# Editing a minibinder against an archaeal exosome protein

The target is an exosome protein from Archaea.

Target sequence: MPERRVEPSDRVSSLSIEVFCHATESVDKVKSAVQNILPRDFKAEFKSETLTGHHGNPITILRLRVRDPKVAALVLKKIAENLTDFDRDFLLSRIDLHVDSTGSFYMRLDKQEAFKGKITLGLGDDIIKLKFNIRLKKGDAIEFLRSVFESGVNGNLR

Starting binder: QREREARERRFRIFQYEAKENPDYMAARFAKIREAVTGTSEPVDFSKLSEEELREIFDYWEEHGV

Predicted complex (target, then binder):
């Protein structure tokens, strides 16, 4: 029986990223925060939509879709390797809550920390929202994700 | 039982980081600390008691990601 050495690019099909840019924020700085999560050489093409916020202030929604499975898998690996031990253990303890019935994996990263170049889990509304599409049903997707995030332990010294 | 041990392990990491990286921890958990203490005054995380740190940590565990 073959021993599974599944590469993330065999299971991850795409990644969608969404982030809000509030009226008081620089769009370029918010894009930079997202680009710090992406591979260094990846040229992100953001789509933007401006909405009217609760008090009439404009809110720009920045969206990015990574359709190349290899790039999407590299982002997942980078996150797994660069999460702090605190964040990794927190996520692993409830990873099933981050996977929907179709096997899509959802994460929220701290936007301000991402701007500083740090990958940390987000709290509240000031976050970068990620959705990884995974070619597995929920149960198998959870086991795959456990393997990815557990294998990142030695890479998370920073 | 095992989940309780894992949560305690995370608390010890949280406590360690509060001592070793207090400015980072204070910035990252500022809104939680405000919610827990009812004050917006900045605090030095390296000087918080274990009880104060656990209150912030418990909030994160219950209302975080």
């Amino acid at each position: 029986m073959p021993e599974r050495r599944v590469e993330p690019s065999d299971r991850v099909s795409s990644l969608s990223i969404e982030v809000f840019c509030h009226a008081t924020e620089s769009v370029d700085k918010v894009k930079s925060a997202v680009q710090n999560i992406l591979p260094r050489d990846f040229k992100a093409e953001f789509k933007s939509e401006t909405l009217t916020g609760h008090h009439g202030n404009p809110i720009t929604i920045l969206r990015l879709r990574v359709r190349d499975p290899k790039v999407a898998a590299l982002v997942l690996k980078k996150i797994a390797e660069n999460l702090t031990d605190f964040d990794r253990d927190f996520l692993l303890s409830r990873i099933d809550l981050h996977v929907d019935s179709t096997g899509s994996f959802y994460m929220r990263l701290d936007k301000q920390e991402a701007f500083k170049g740090k990958i940390t889990l987000g709290l509240g509304d000031d976050i970068i929202k990620l959705k990884f599409n995974i070619r597995l049903k929920k149960g198998d997707a959870i086991e795959f994700l456990r393997s990815v995030f557990e294998s990142g332990v030695n890479g998370n010294l920073r | 039982q095992r989940e309780r041990e894992a949560r305690e392990r995370r608390f010890r990491i949280f406590q360690y980081e509060a001592k070793e990286n207090p400015d980072y921890m204070a910035a990252r958990f500022a809104k939680i600390r405000e919610a827990v203490t009812g004050t917006s005054e900045p605090v030095d995380f390296s000087k918080l008691s274990e009880e104060e740190l656990r209150e912030i940590f418990d909030y994160w565990e219950e209302h975080g990601v």

All structures and changes in binding described here come from a model's predictions, not from measurements.

## Round 1

What does Y16R, in the binder's first helix, do to the starting design?

Prediction: Computed binding goes up. Neither the tyrosine nor the positively charged arginine holds a steady contact with the target, so the contacts leave the gain unexplained. Y16R enters the working design.

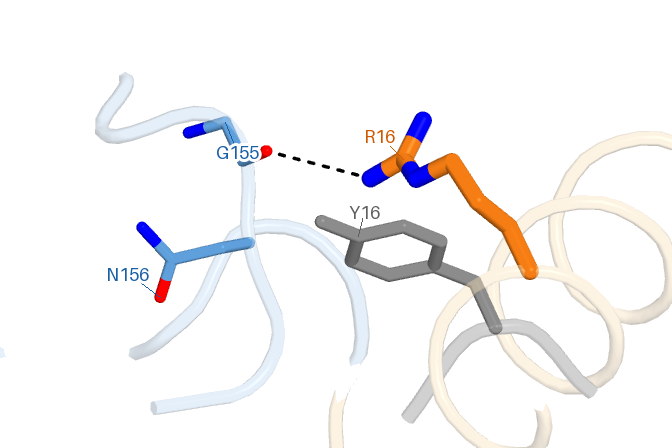
Y16R with target G155 and N156, showing the old side chain in gray, the new one in orange and target residues in blue. Each close-up shows one of several predicted models, with close polar atoms joined by dashes; the text counts only contacts that most of the models share.

## Round 2

How does E61M in the third helix fare?

Prediction: It scores far below the working design. Binder E61 rests against target F90 and holds target R94 through a salt bridge and a backbone hydrogen bond. Methionine cannot form that salt bridge, which may matter, but the model finds no reliable placement for this variant. E61 stays.

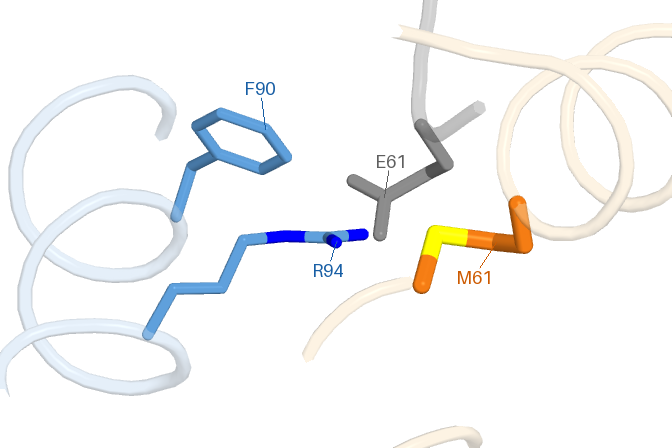
E61M with target F90 and R94.

## Round 3

What follows from G64A, in the binder's terminal loop?

Prediction: The variant scores above the working design. Glycine only grazes target F90, R94 and L123, whereas alanine packs against F90, its methyl group plausibly suiting the aromatic ring. The binder also shifts: its R28 meets target L123 and its K31 pairs with target D110, while its R10 and W60 give up some contacts. The gain may reflect this whole rearrangement. G64A is kept.

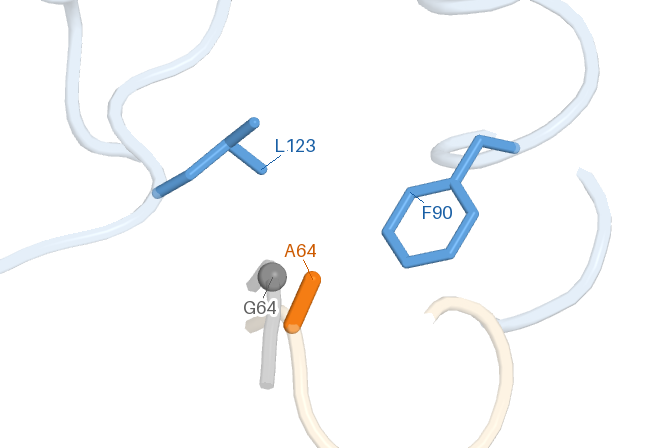
G64A with target F90 and L123.

## Round 4

Does I13L in the first helix change computed binding?

Prediction: It goes up sharply. Isoleucine lies against target D85 and F86, and leucine keeps both while also reaching D89. Binder K31 gains contact with target L123 too. Leucine branches farther from the backbone, which probably fits this target helix better. I13L is carried forward.

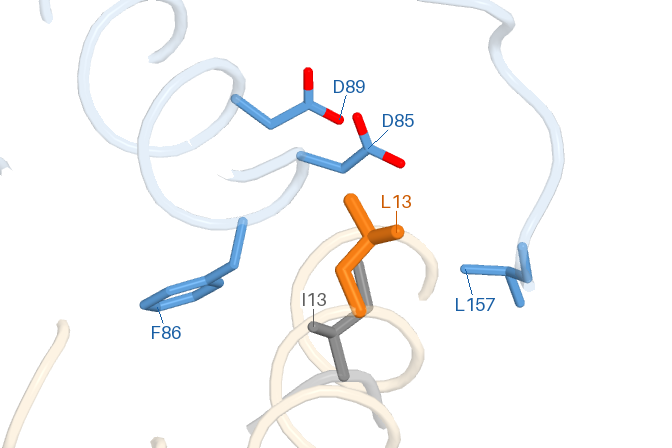
I13L with target D85, F86, D89 and L157.

## Round 5

What happens with E17T, one helical turn along?

Prediction: Computed binding goes down steeply. Binder E17 leans on target T84, and with threonine the model cannot settle on a bound arrangement. The shorter side chain may fall short of T84, and it is also less at home in a helix. The edit is dropped.

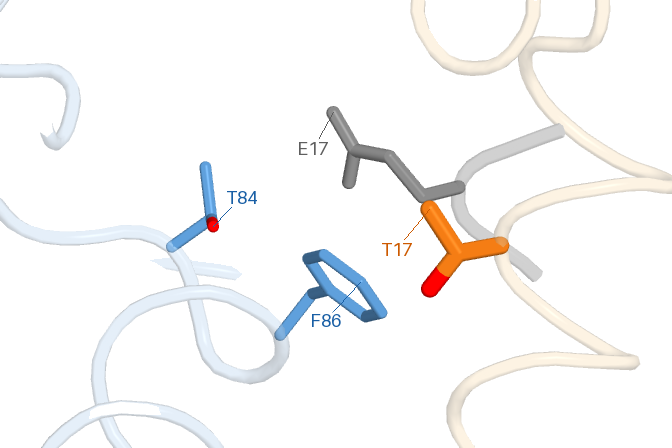
E17T with target T84 and F86.

## Round 6

How does E20K/E61Y, in the first and third helices, compare?

Prediction: The pair scores far below the working design. Binder E20 has no lasting target contact, while E61 engages target F90 and R94. The variant has no dependable bound structure, and the charge reversal at 20 cannot be separated from the bulky ring at 61. Neither edit is kept.

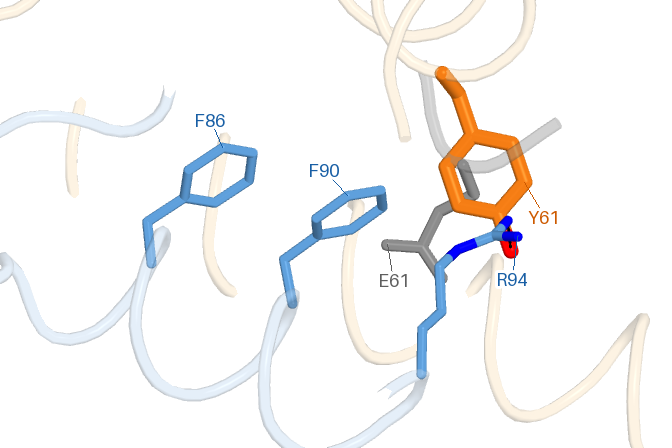
E61Y with target F86, F90 and R94.

## Round 7

What does E61M do now that the binder carries A64 and L13?

Prediction: Computed binding again goes down a long way. Methionine packs against target F86 and F90 but gives up glutamate's bonds to R94. Binder R10 replaces R9 in pairing with target D89, and binder R28 loses its hydrogen bond to the backbone of target L121. In this setting, the added nonpolar contact apparently fails to cover the losses. E61 remains.

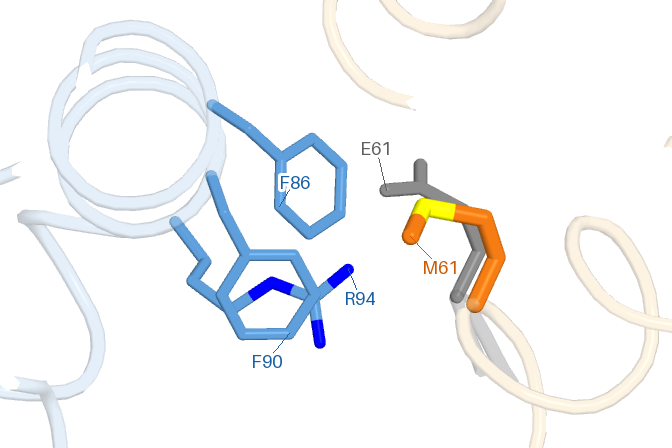
E61M with target F86, F90 and R94.

## Round 8

What is the effect of I32L in the second helix?

Prediction: It scores well below the working design, a large drop. Isoleucine sits against target L123, which leucine only brushes. Binder Y24 also loses its hydrogen bond to target T120, binder R28 its packing on L123, and binder K31 its salt bridge to target D110. The change in shape seems to loosen this helix's hold. I32 stays.

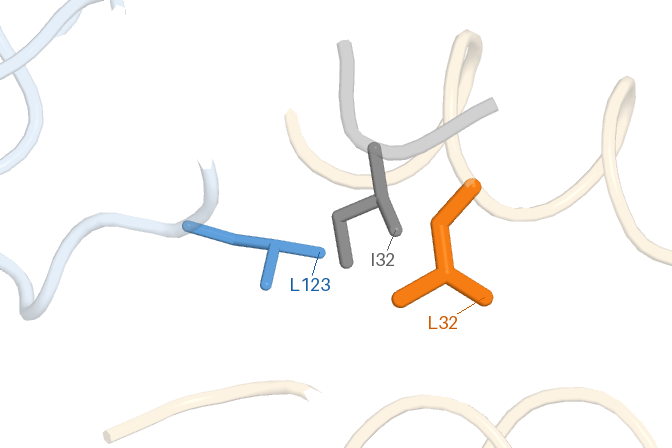
I32L with target L123, with the old binder laid onto the new pose.

## Round 9

Does V65A, at the binder's very end, matter?

Prediction: Computed binding goes down. Valine skims target R108 and G122, and alanine adds only faint contacts with F90 and H98. The binder shifts, gaining some contacts but losing others, including those of its L13 with target D89 and its Y24 with target T120. That movement may explain more than the tip's own contacts do. V65 is retained.

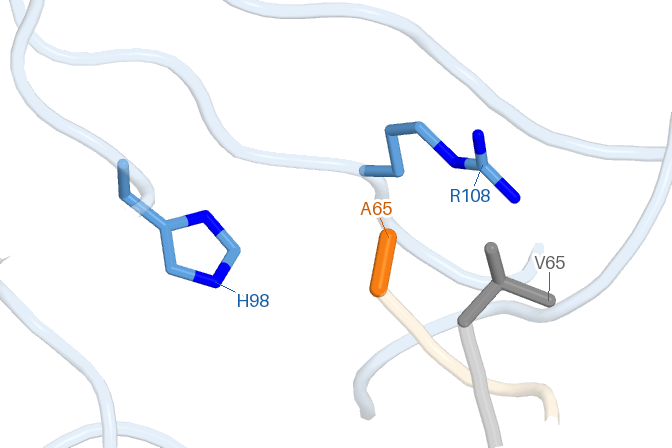
V65A with target H98 and R108.

## Round 10

Where does K31R, in the second helix, leave the design?

Prediction: The variant scores below the working design. Both side chains form a salt bridge with target D110, but only lysine also packs against target L123. Losing that contact is a possible cause. K31 stays.

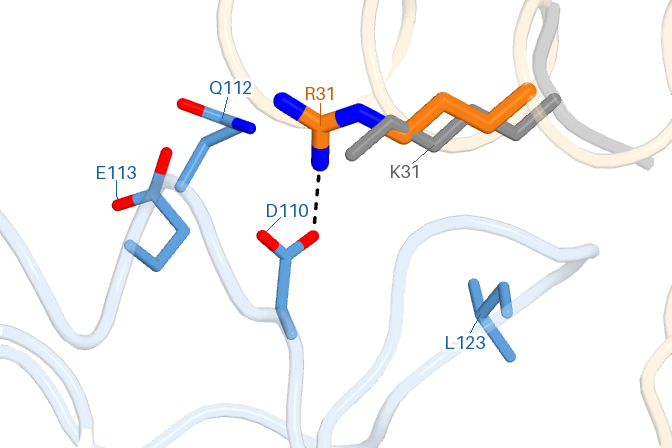
K31R with target D110, Q112, E113 and L123.

## Round 11

What happens when I32L/E61M are made together?

Prediction: Computed binding goes up. Binder L32 now packs against target L123, and M61 against target F86 and F90. The salt bridge to target R94 is gone, but binder A64 makes a backbone hydrogen bond to that residue. Binder R10 pairs with target D89 and no longer sits near the like charge of R94, while binder K31 leaves L123.

Each edit alone caused a large drop on this same design, so the gain belongs to the combination, perhaps because the two helices settle against the target together. Both edits join the working design.

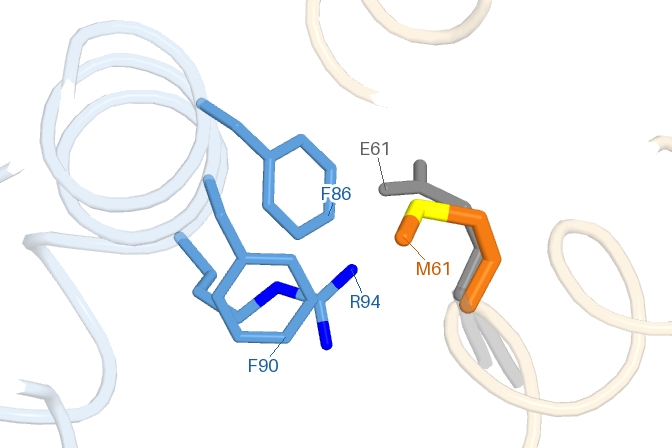
E61M with target F86, F90 and R94.

## Round 12

How does the first helix respond to R10Y?

Prediction: Computed binding goes down markedly. Arginine lies along target F86 and D89 and forms a salt bridge with the latter, whereas uncharged tyrosine hardly reaches either. Binder E17, Y24 and F57 also lose contacts, suggesting that the long, positive side chain helps seat the whole binder. R10 is retained.

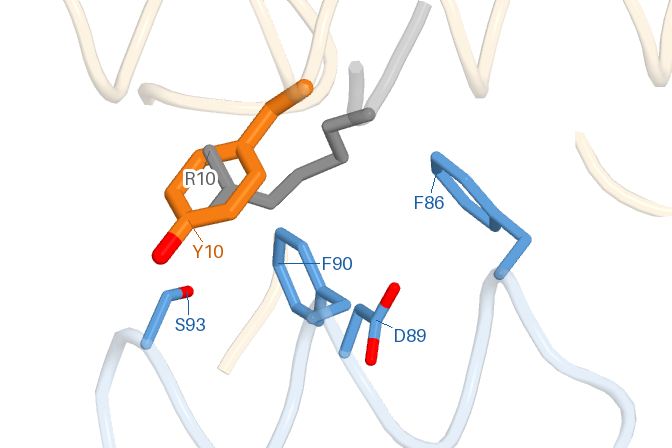
R10Y with target F86, D89, F90 and S93.

## Round 13

What comes of A27K/M61Q, in the second and third helices?

Prediction: This variant scores far below the working design. Binder A27 makes no consistent target contact, while M61 covers target F86 and F90. Polar glutamine may suit those rings poorly, but the predicted placement is uncertain and the lysine could also be responsible. Both edits are set aside.

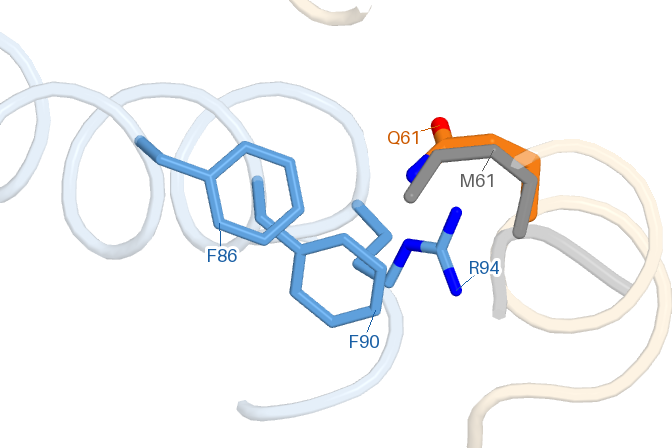
M61Q with target F86, F90 and R94, with the variant laid onto the earlier design's pose.

## Round 14

How does F14D/A35Q, in the first and second helices, perform?

Prediction: Computed binding goes down heavily. Binder F14 packs against target F86, and binder A35 lightly touches target L123 and G124. No trustworthy complex emerges for the variant. Putting a charge in place of a ring beside F86 is a likely cost, though neither edit is tested alone. Neither is kept.

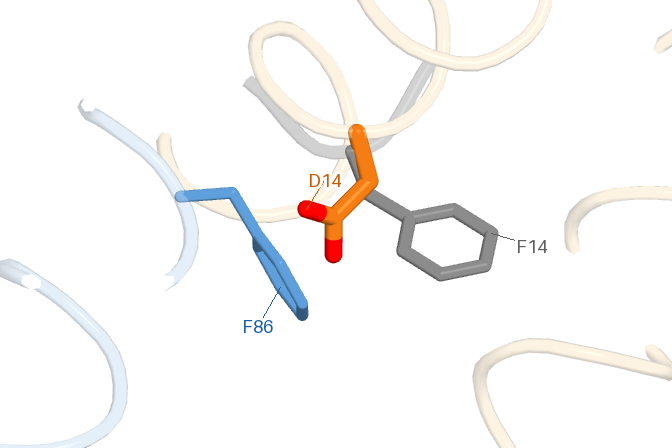
F14D with target F86, with the variant laid onto the earlier design's pose.

## Round 15

What does R28K do in the second helix?

Prediction: It scores below the working design by a wide margin. Like arginine, lysine pairs with target D87, hydrogen bonds to the L121 backbone and touches L123, but it loses T120. Binder Y24, L32 and F57 also lose packing, on target K118, L123 and F86 respectively. Charge alone seems insufficient, and arginine's broad, flat tip may help position its neighbours. R28 stays.

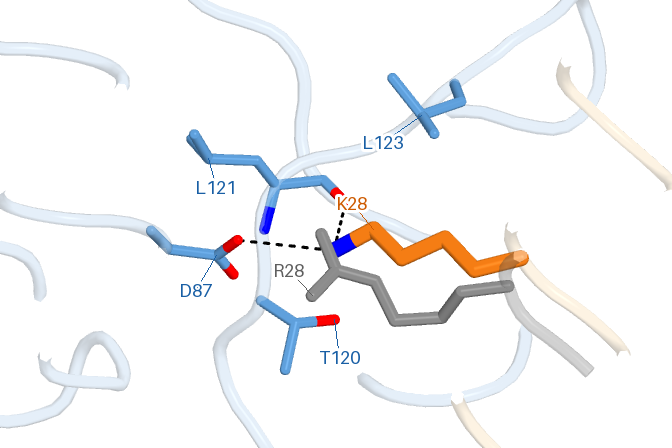
R28K with target D87, T120, L121 and L123.

## Round 16

How does L13F/R28Q compare with the working design?

Prediction: Computed binding goes down. Binder F13 meets the same target residues as leucine: D85, F86 and D89. Binder Q28 loses arginine's bonds to target D87 and L121 and makes only glancing contacts. That points toward position 28, but the paired edits prevent a firm assignment, and the contacts do not explain why the drop is smaller than with R28K. Both edits are dropped.

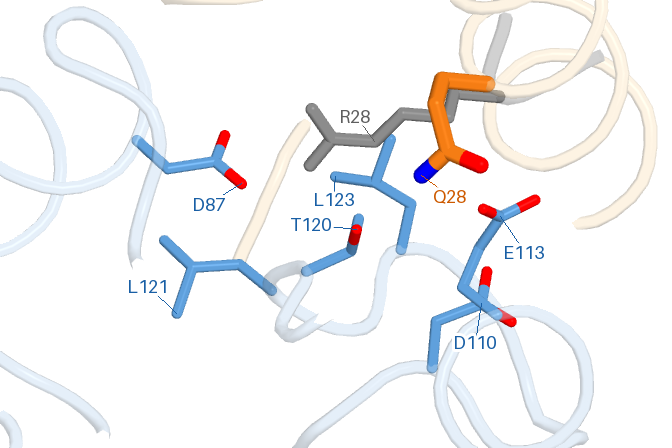
R28Q with target D87, D110, E113, T120, L121 and L123.

## Round 17

What is the result of W60L in the third helix?

Prediction: The variant scores far below the working design. Tryptophan spans target F86 and L123, and with leucine the model has no convincing way to place the binder. The smaller side chain probably cannot bridge the two. W60 is retained.

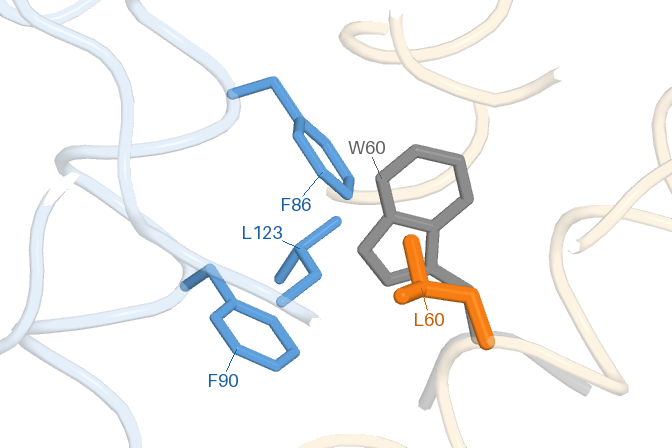
W60L with target F86, F90 and L123.

## What this target wants from a binder

The best design comes from round 11 and carries I13L/Y16R/I32L/E61M/G64A. It scores far above the starting binder, and its interface is predicted with confidence.

Final sequence: QREREARERRFRLFQREAKENPDYMAARFAKLREAVTGTSEPVDFSKLSEEELREIFDYWMEHAV

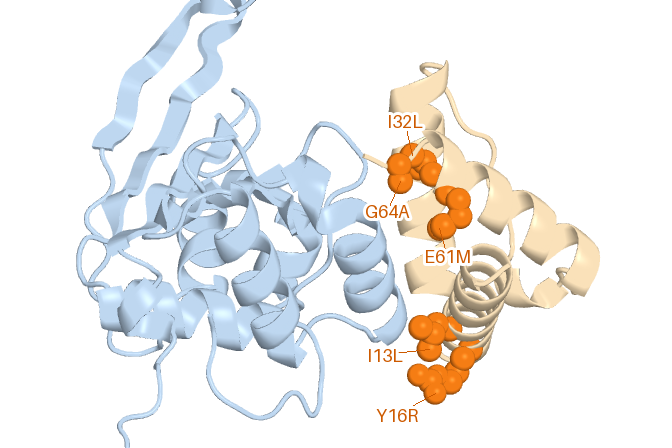
The final complex, with the target in pale blue, the binder in pale orange and side chains that differ from the start as orange spheres.

The predictions favor nonpolar cover for target F86, F90 and L123. Binder L13, F14, F57, W60 and M61 gather around F86, M61 and A64 meet F90, and L32 and W60 meet L123. Position 60 appears to need a large ring, position 13 prefers leucine to isoleucine, and position 64 prefers alanine to glycine. L32 and M61 are favored only as a pair.

Around this patch, the predictions favor positive side chains facing the target's acidic residues. Binder R9 and R10 pair with target D89, R28 with D87, and K31 with D110. In the final complex binder R16 also pairs with target D85, a contact not seen when it was introduced. Binder E17 rests on target T84, and binder Y24 hydrogen bonds to target T120.

The predictions argue against swapping arginine and lysine at binder positions 28 and 31, replacing R10 with tyrosine, or shortening E17, W60 or V65. Polar replacements at 14 and 61 also look unfavorable, though they are tested only alongside other edits.